The target is a CoA-binding protein from Bacteroidota.

Target sequence: MTKKTLVLGGSLKPERYSNKAIRLLSANRHPVVSIGLKPGRVGEVVIETGLPDFKDIHTVTMYLNPLNQKPYYKYVINLHPKRVIFNPGTENTEFAKKCKAGGIEVVEHCTLVMLDSGIF

Starting binder sequence: RRRPPVYVFNRRDNRYNLYFSDGRRVEVEPPEDGYVYVDDPDGRRREYRLRRSSEYDDDIDVVTYTARLIR

This is the structural model for those sequences.
């Protein structure tokens, strides 16, 4: 099953976990979109800025720290993803509660580990 | 296929976790001489050696190691 994934907090820097996540999601044949501070490309994936009107997002994988998540609360909830994955360093009790209240599954795990292990 | 767990030190909240391929996330005590310990659900205490290579990601303020099961 392919799971269209928004990498929220994407980076052009290859050493960043968000960059590795874009590449590994693509290698596992998941459709990927990304939002980050600097527009550019990671392989075939364009990192966009702002709040694009993405459709049919299954998973949001979080790569923003909790303070930087605040502007995205309403945006992410209105995407109505099946789940949000809070990667290490991004855990946010307030946002997780808002997600759960909106019927969105909250996963606290590492997306790279999940992909490598086949549990994504 | 079982992959080694990944050890993550979260510098923001000063917490330590092991992320396992079976989906478990287990909070652990800070490492002692490069070793960390996990109590399995069956009551066994498992010992992991942290690999010497680590990666830091300043976007999310974490340090990551791979961990090898010793016993």
């Amino acid at each position: 099953m392919t799971k269209k994934t928004l990498v929220l907090g994407g980076s052009l820097k290859p050493e960043r976990y968000s960059n590795k996540a874009i590449r590994l999601l693509s290698a596992n044949r998941h459709p990927v979109v990304s939002i980050g501070l600097k527009p550019g490309r990671v392989g075939e994936v364009v990192i966009e800025t702002g709040l694009p009107d993405f459709k049919d997002i299954h998973t949001v994988t979080m790569y923003l720290n909790p303070l930087n998540q605040k502007p995205y609360y309403k945006y992410v909830i209105n995407l109505h993803p099946k789940r949000v994955i809070f990667n290490p360093g991004t855990e946010n009790t307030e946002f997780a509660k808002k997600c759960k209240a909106g019927g969105i599954e909250v996963v606290e795990h590492c997306t790279l580990v999940m992909l490598d292990s086949g549990i994504f | 296929r079982r992959r080694p767990p990944v050890y993550v030190f979260n510098r923001r909240d000063n917490r330590y976790n092991l992320y396992f391929s079976d989906g478990r996330r287990v909070e652990v005590e800070p490492p002692e001489d490069g070793y960390v310990y996990v109590d399995d659900p069956d009551g066994r205490r498992r010992e992991y050696r942290l690999r010497r290579s680590s990666e830091y990601d300043d976007d999310i303020d974490v340090v990551t190691y791979t961990a090898r099961l010793i016993r």

All structures and outcomes here are computed predictions, untested by experiment.

## Trial 1: S21G

Does S21G make the starting binder stickier to the target?

Result: Yes, it is predicted to be far stickier. The starting binder has no reliable placement on the target, whereas the mutant settles with loop residue Gly21 just grazing the target's Val113, Ser117 and Ile119. Such light contact hardly explains the gain. Removing the serine side chain may make room for a close approach, or glycine may allow a more suitable turn. S21G is carried forward.

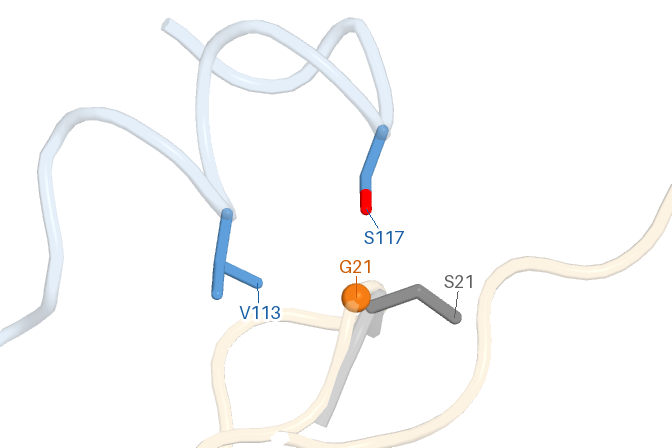
S21G beside target Val113 and Ser117, with the old side chain in gray, the new residue in orange and the target's residues in blue. Each close-up shows one of several predicted models, with close polar atoms joined by dashes; the text counts only contacts that most of the models share.

## Trial 2: D58P

Does D58P weaken the interaction between the binder and the target?

Result: No, the modelled interaction tightens greatly. In a binder loop, Asp58 only brushes the target's Arg16, while Pro58 rests against it. The proline ring offers a nonpolar surface to the long arginine side chain and may also hold the loop in a useful shape. D58P joins S21G in the best design so far.

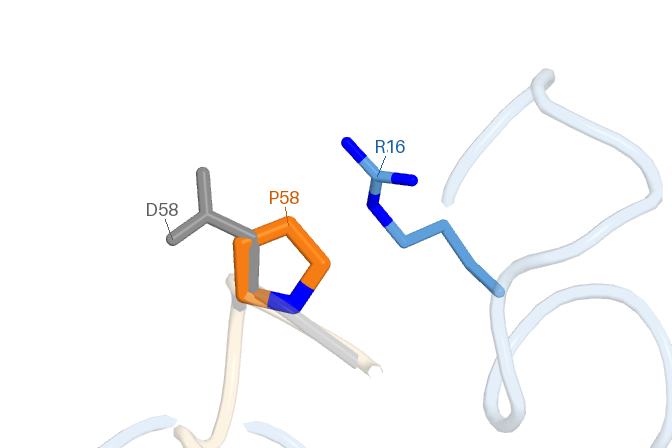
D58P beside target Arg16.

## Trial 3: R25Y

What is R25Y likely to do to binding?

Result: It is predicted to diminish binding sharply. Arg25, on the binder's third strand, forms a salt bridge with the target's Glu108. With tyrosine there, the binder can no longer be placed with confidence. A neutral aromatic ring cannot replace that charge pairing, which suggests that a positive side chain matters here. Arg25 stays.

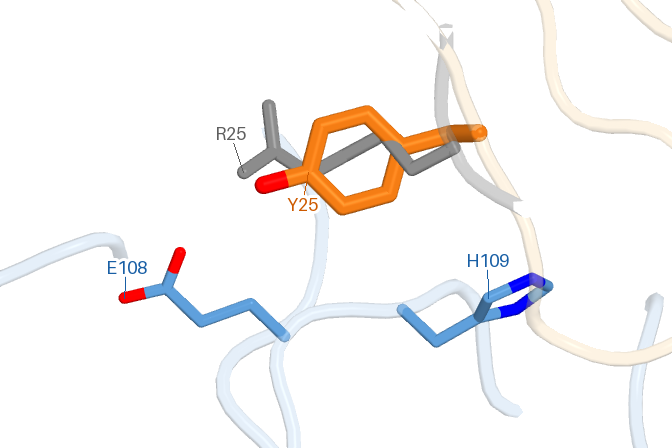
R25Y laid onto the earlier design's pose, near target Glu108 and His109.

## Trial 4: I60R

What is the expected binding outcome of I60R?

Result: Much poorer binding is expected. The binder's loop residue Ile60 lies against target Tyr63, Gly89 and Thr90. Arginine keeps those contacts and adds a hydrogen bond to the backbone of target Pro88. Elsewhere, however, binder Asn10 and Glu55 lose their respective hydrogen bonds to target Glu91 and Tyr17, and binder Asp57 stops packing against target Arg16. Fitting in the longer, charged side chain seems to disturb the wider interface, and I60R is dropped.

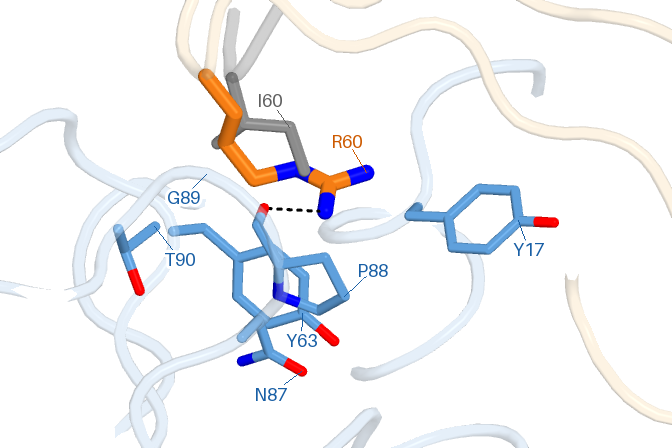
I60R among target Tyr17, Tyr63, Pro88, Gly89 and Thr90.

## Trial 5: D59W

Does D59W make this binder stickier to the target?

Result: No, it is computed to be far less sticky. Asp59, in the same binder loop, both packs against target Arg16 and forms a salt bridge with it. The tryptophan variant has no dependable bound position. The lost negative charge is a plausible cause, though the added bulk could contribute. Asp59 is retained.

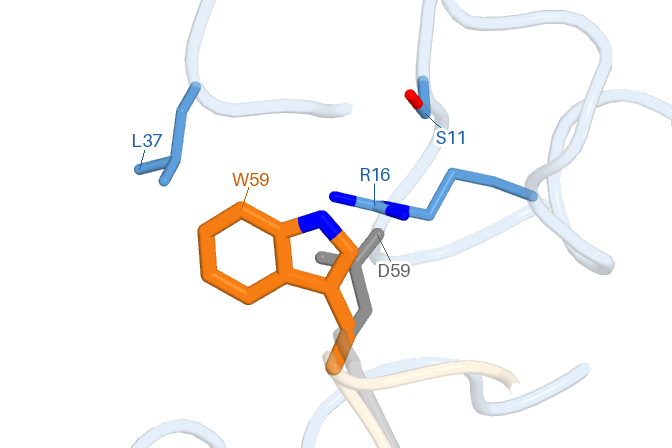
D59W with target Ser11, Arg16 and Leu37.

## Trial 6: Y48F

Does Y48F weaken the interaction with the target?

Result: No, the predicted interaction is essentially unaffected. Neither tyrosine nor phenylalanine at this site on the binder's fifth strand makes lasting contact with the target, so removing the hydroxyl appears to cost the interface nothing. With no clear gain, the best design so far keeps Tyr48.

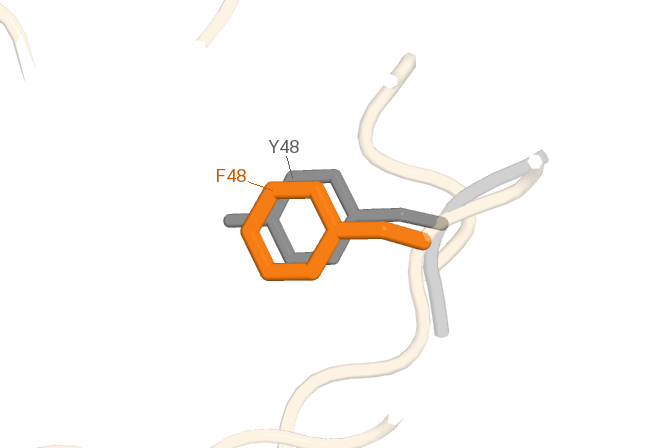
Y48F, with no target residue close enough to be drawn.

## Trial 7: V8I/R11A/G21A/E55D

What is V8I/R11A/G21A/E55D likely to do to binding?

Result: A large drop in binding is predicted. Glu55, on the binder's sixth strand, has a hydrogen bond to target Tyr17 and a salt bridge to target Lys20. The shorter Asp55 makes neither, although binder Ser54 picks up a hydrogen bond to that tyrosine. Binder Arg24 also loses its backbone hydrogen bond to target His109.

The binder's other changes look milder: Ile8 meets target Pro88 as valine does, Ala21 still grazes target Ser117 and Ile119 but no longer Val113, and loop position 11 has no stable contact either way. The lost polar contacts may explain the drop, but no single mutation can be blamed. None is kept.

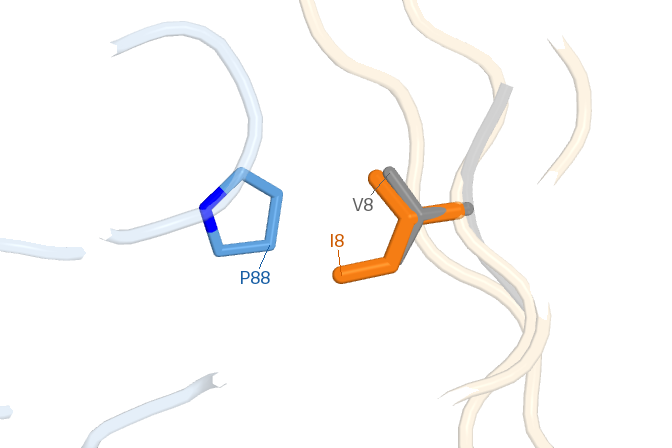
V8I beside target Pro88.

## Trial 8: N14D/G21S/V38A/T64S

What binding outcome is expected from N14D/G21S/V38A/T64S?

Result: Diminished binding is expected. On the binder's seventh strand, Ser64 preserves threonine's hydrogen bond to target Tyr17 but loses its packing against that residue, which binder Val62 now touches. Binder strand positions 14 and 38 make no lasting contact before or after. Binder Ser21 skims the same three target residues as glycine. Undoing the helpful mutation of trial 1 is a reasonable suspect, but the contacts do not settle the cause. The set is discarded.

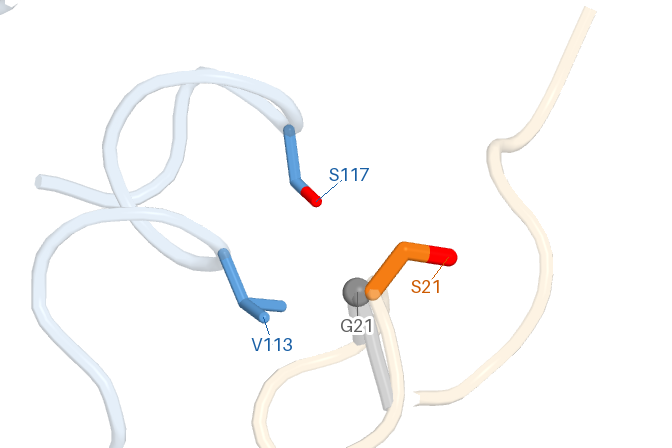
G21S near target Val113 and Ser117.

## Trial 9: R12M

Does R12M make the binder stickier?

Result: No, it is modelled as less sticky. Arginine and methionine at this binder loop position both lean on target Pro66, so the contacts do not explain the decline. Arginine's charge or hydrogen-bonding ability may help in a less direct way. Arg12 remains.

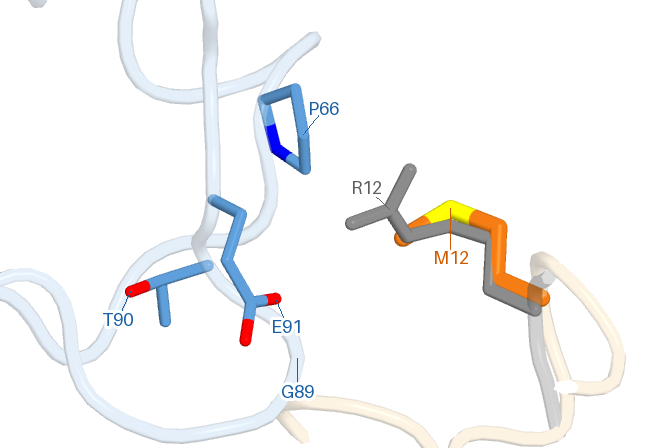
R12M with target Pro66, Gly89, Thr90 and Glu91.

## Trial 10: D57Y

Does D57Y weaken the binder's interaction with the target?

Result: Yes, it weakens the predicted interaction severely. Asp57, on the binder's sixth strand, nestles against target Arg16 and Tyr17 and hydrogen-bonds to the backbone of the latter. With tyrosine in its place, no convincing complex emerges. A small carboxylate is well suited to accepting a backbone hydrogen bond, and a large ring probably cannot fit the same way. D57Y is set aside.

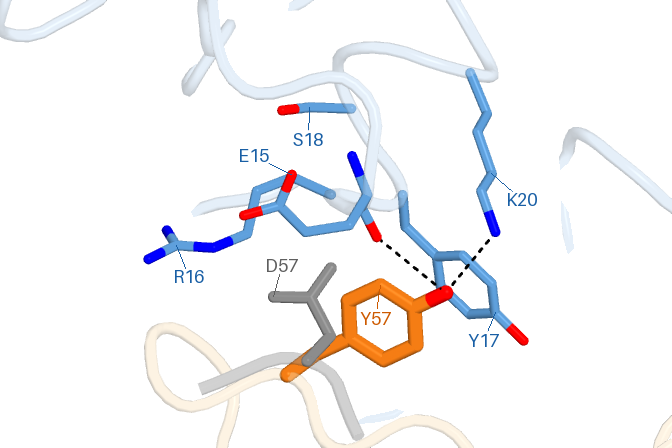
D57Y near target Glu15, Arg16, Tyr17, Ser18 and Lys20.

## Trial 11: E55P

What is E55P likely to do to binding?

Result: It is predicted to diminish binding. Proline at binder position 55 gives up the hydrogen bond to target Tyr17 and the salt bridge to target Lys20, and makes no stable contact of its own. As in trial 7, binder Ser54 bonds to the tyrosine instead, apparently without making up the loss. Proline probably lacks the reach needed here and may also strain the strand. It is not kept.

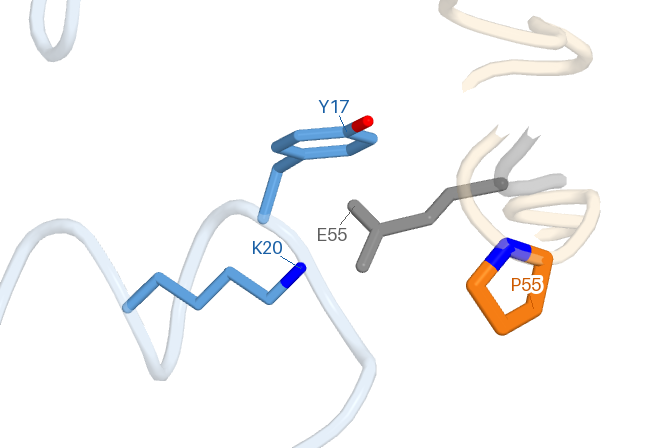
E55P beside target Tyr17 and Lys20.

## Trial 12: R3H/N10V/R12M/D57P

What is the expected binding outcome of R3H/N10V/R12M/D57P?

Result: Greatly diminished binding is expected. In a binder loop, His3 loses arginine's packing and backbone hydrogen bond with target Asp116. On the binder's first strand, Val10 trades asparagine's hydrogen bond to target Glu91 for contact with target Pro88. Binder position 12 moves from target Pro66 to Gly89, and binder Pro57 touches target Glu15 in place of Arg16 and Tyr17.

Unmutated positions are affected too. Binder Val8 leaves target Pro88, and binder Glu55 releases target Tyr17 and Lys20, which binder Tyr56 now lies against. This suggests that the binder shifts as a whole. R12M is unfavorable alone, but its share here is unknown. All four mutations are dropped.

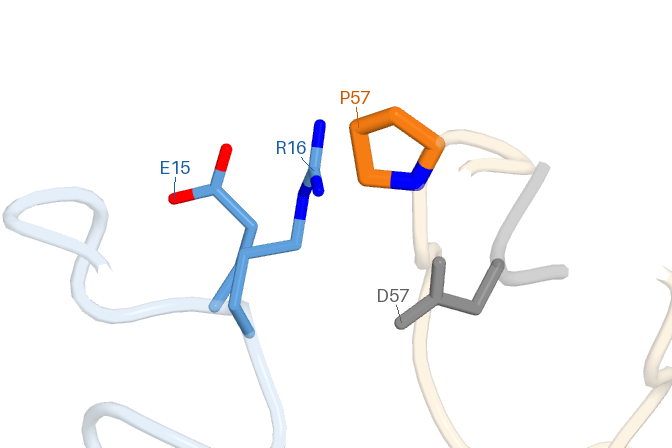
D57P near target Glu15 and Arg16, with the old binder laid onto the new pose.

## Trial 13: V8L/R12E/R24V/V62L

Does V8L/R12E/R24V/V62L make the binder stickier to the target?

Result: No, it is predicted to be much less sticky, and its position on the target becomes uncertain. In the best design so far, binder Val8 and Val62 both contact target Pro88, binder Arg12 meets target Pro66, and binder Arg24 has a backbone hydrogen bond with target His109. Two larger leucines might crowd that Pro88 contact, and replacing Arg12 is already costly in trial 9, but the effects cannot be separated. Nothing is carried forward.

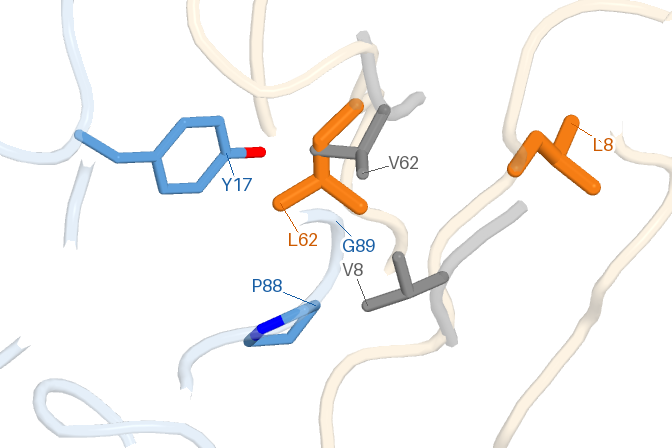
V62L and V8L with target Tyr17, Pro88 and Gly89.

## Trial 14: V8M/R24E/E55K/D57Y

Does V8M/R24E/E55K/D57Y weaken the interaction?

Result: Yes, the computed interaction is far weaker, with no trustworthy bound arrangement. The replaced binder residues all engage the target: Val8 at its Pro88, Arg24 at its His109, Glu55 at its Tyr17 and Lys20, and Asp57 at its Arg16 and Tyr17. D57Y alone has a similar effect in trial 10 and could suffice here. E55K would also bring a positive charge near target Lys20. The best design so far is unchanged.

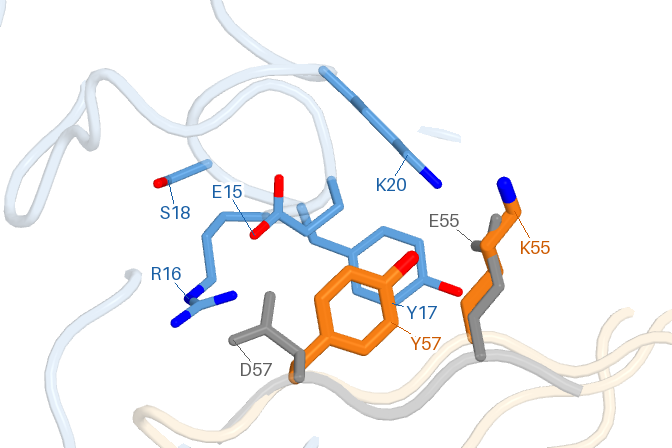
D57Y and E55K laid onto the earlier design's pose, near target Glu15, Arg16, Tyr17 and Lys20.

## Trial 15: Y7L/R25K/E55H/T64S

What is Y7L/R25K/E55H/T64S likely to do to binding?

Result: It is predicted to enhance binding. Binder Lys25 keeps the salt bridge to target Glu108, packs against that residue and adds a second bridge to target Glu91. Binder His55 exchanges glutamate's polar links to target Tyr17 and Lys20 for packing against target Glu15 and Tyr17, plus a hydrogen bond to the Glu15 backbone. Binder Ser64 retains both its hydrogen bond and its packing with target Tyr17, while position 7, on the binder's first strand, has no lasting contact either way.

Binder Asn10 loses its bond to target Glu91, and binder Ile60 its contact with target Gly89. The new interactions at positions 25 and 55 plausibly outweigh these losses, though neither mutation is tested alone. All four are carried forward.

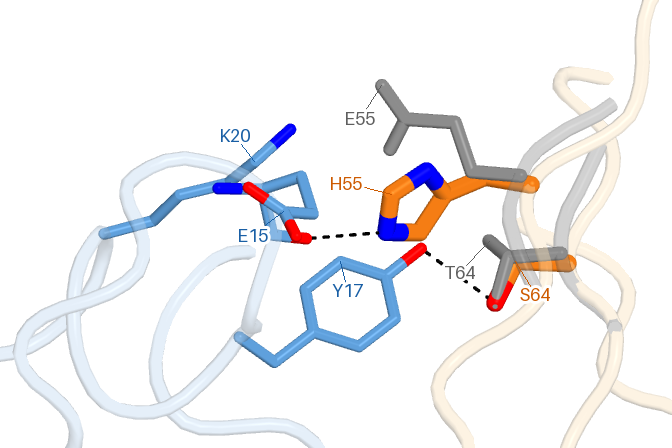
E55H and T64S with target Glu15, Tyr17 and Lys20.

## Trial 16: R3Y/Y19V/F20L/P58G

What binding outcome is expected from R3Y/Y19V/F20L/P58G?

Result: Far poorer binding is expected, and the variant finds no clear seat on the target. Tyr19, on the binder's second strand, covers target Pro88, His109 and Cys110 and hydrogen-bonds to target Glu91, a role that valine is unlikely to fill. Binder Phe20 has a backbone hydrogen bond with target His109, and binder Arg3 engages target Asp116 and Ser117. P58G also removes the proline that rests on target Arg16. Any of these changes could contribute, and none is kept.

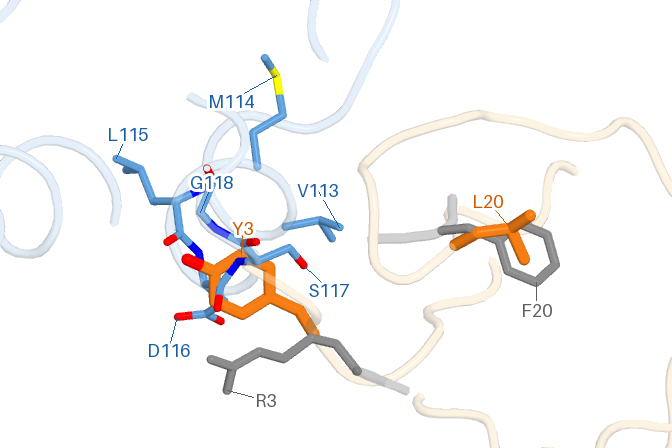
R3Y and F20L laid onto the earlier design's pose, near target residues Val113 through Gly118.

## The best design and what the target favors

The best design overall carries Y7L/S21G/R25K/E55H/D58P/T64S and is predicted to bind far better than the start, with a confidently modelled interface.

Final sequence: RRRPPVLVFNRRDNRYNLYFGDGRKVEVEPPEDGYVYVDDPDGRRREYRLRRSSHYDPDIDVVSYTARLIR

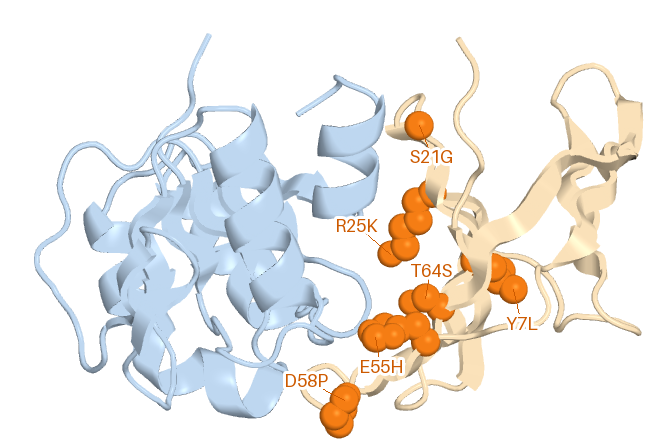
The whole final complex, with the target in pale blue, the binder in pale orange and side chains that differ from the start as orange spheres.

Around target Glu15, Arg16 and Tyr17, the predictions favor a compact Asp57, Pro58 and Asp59 in the binder, supplying a hydrogen bond to the target backbone, a rigid packing surface and a salt bridge. Binder position 55 appears to need enough reach to touch the target, as histidine and glutamate have, and a small hydroxyl side chain at binder position 64 bonds to target Tyr17.

Around target Pro88, the favored binder packs with Val8, Val62 and Tyr19, while its Ile60 meets target Tyr63 and Thr90, and its Arg12 meets target Pro66 and Gly89. A positive side chain at binder position 25 suits target Glu91 and Glu108. Binder Phe20, Gly23 and Arg24 make backbone hydrogen bonds with target His109, with glycine preferred at position 21 in the loop between them. Binder Val6 lies against target Val113, and binder Arg3 holds target Asp116.

The predictions disfavor bulky aromatics at binder positions 25, 57 and 59, arginine at 60, proline at 55 and methionine at 12. They also caution against judging a mutation by its own contacts alone, since a new hydrogen bond can come with losses elsewhere in the interface.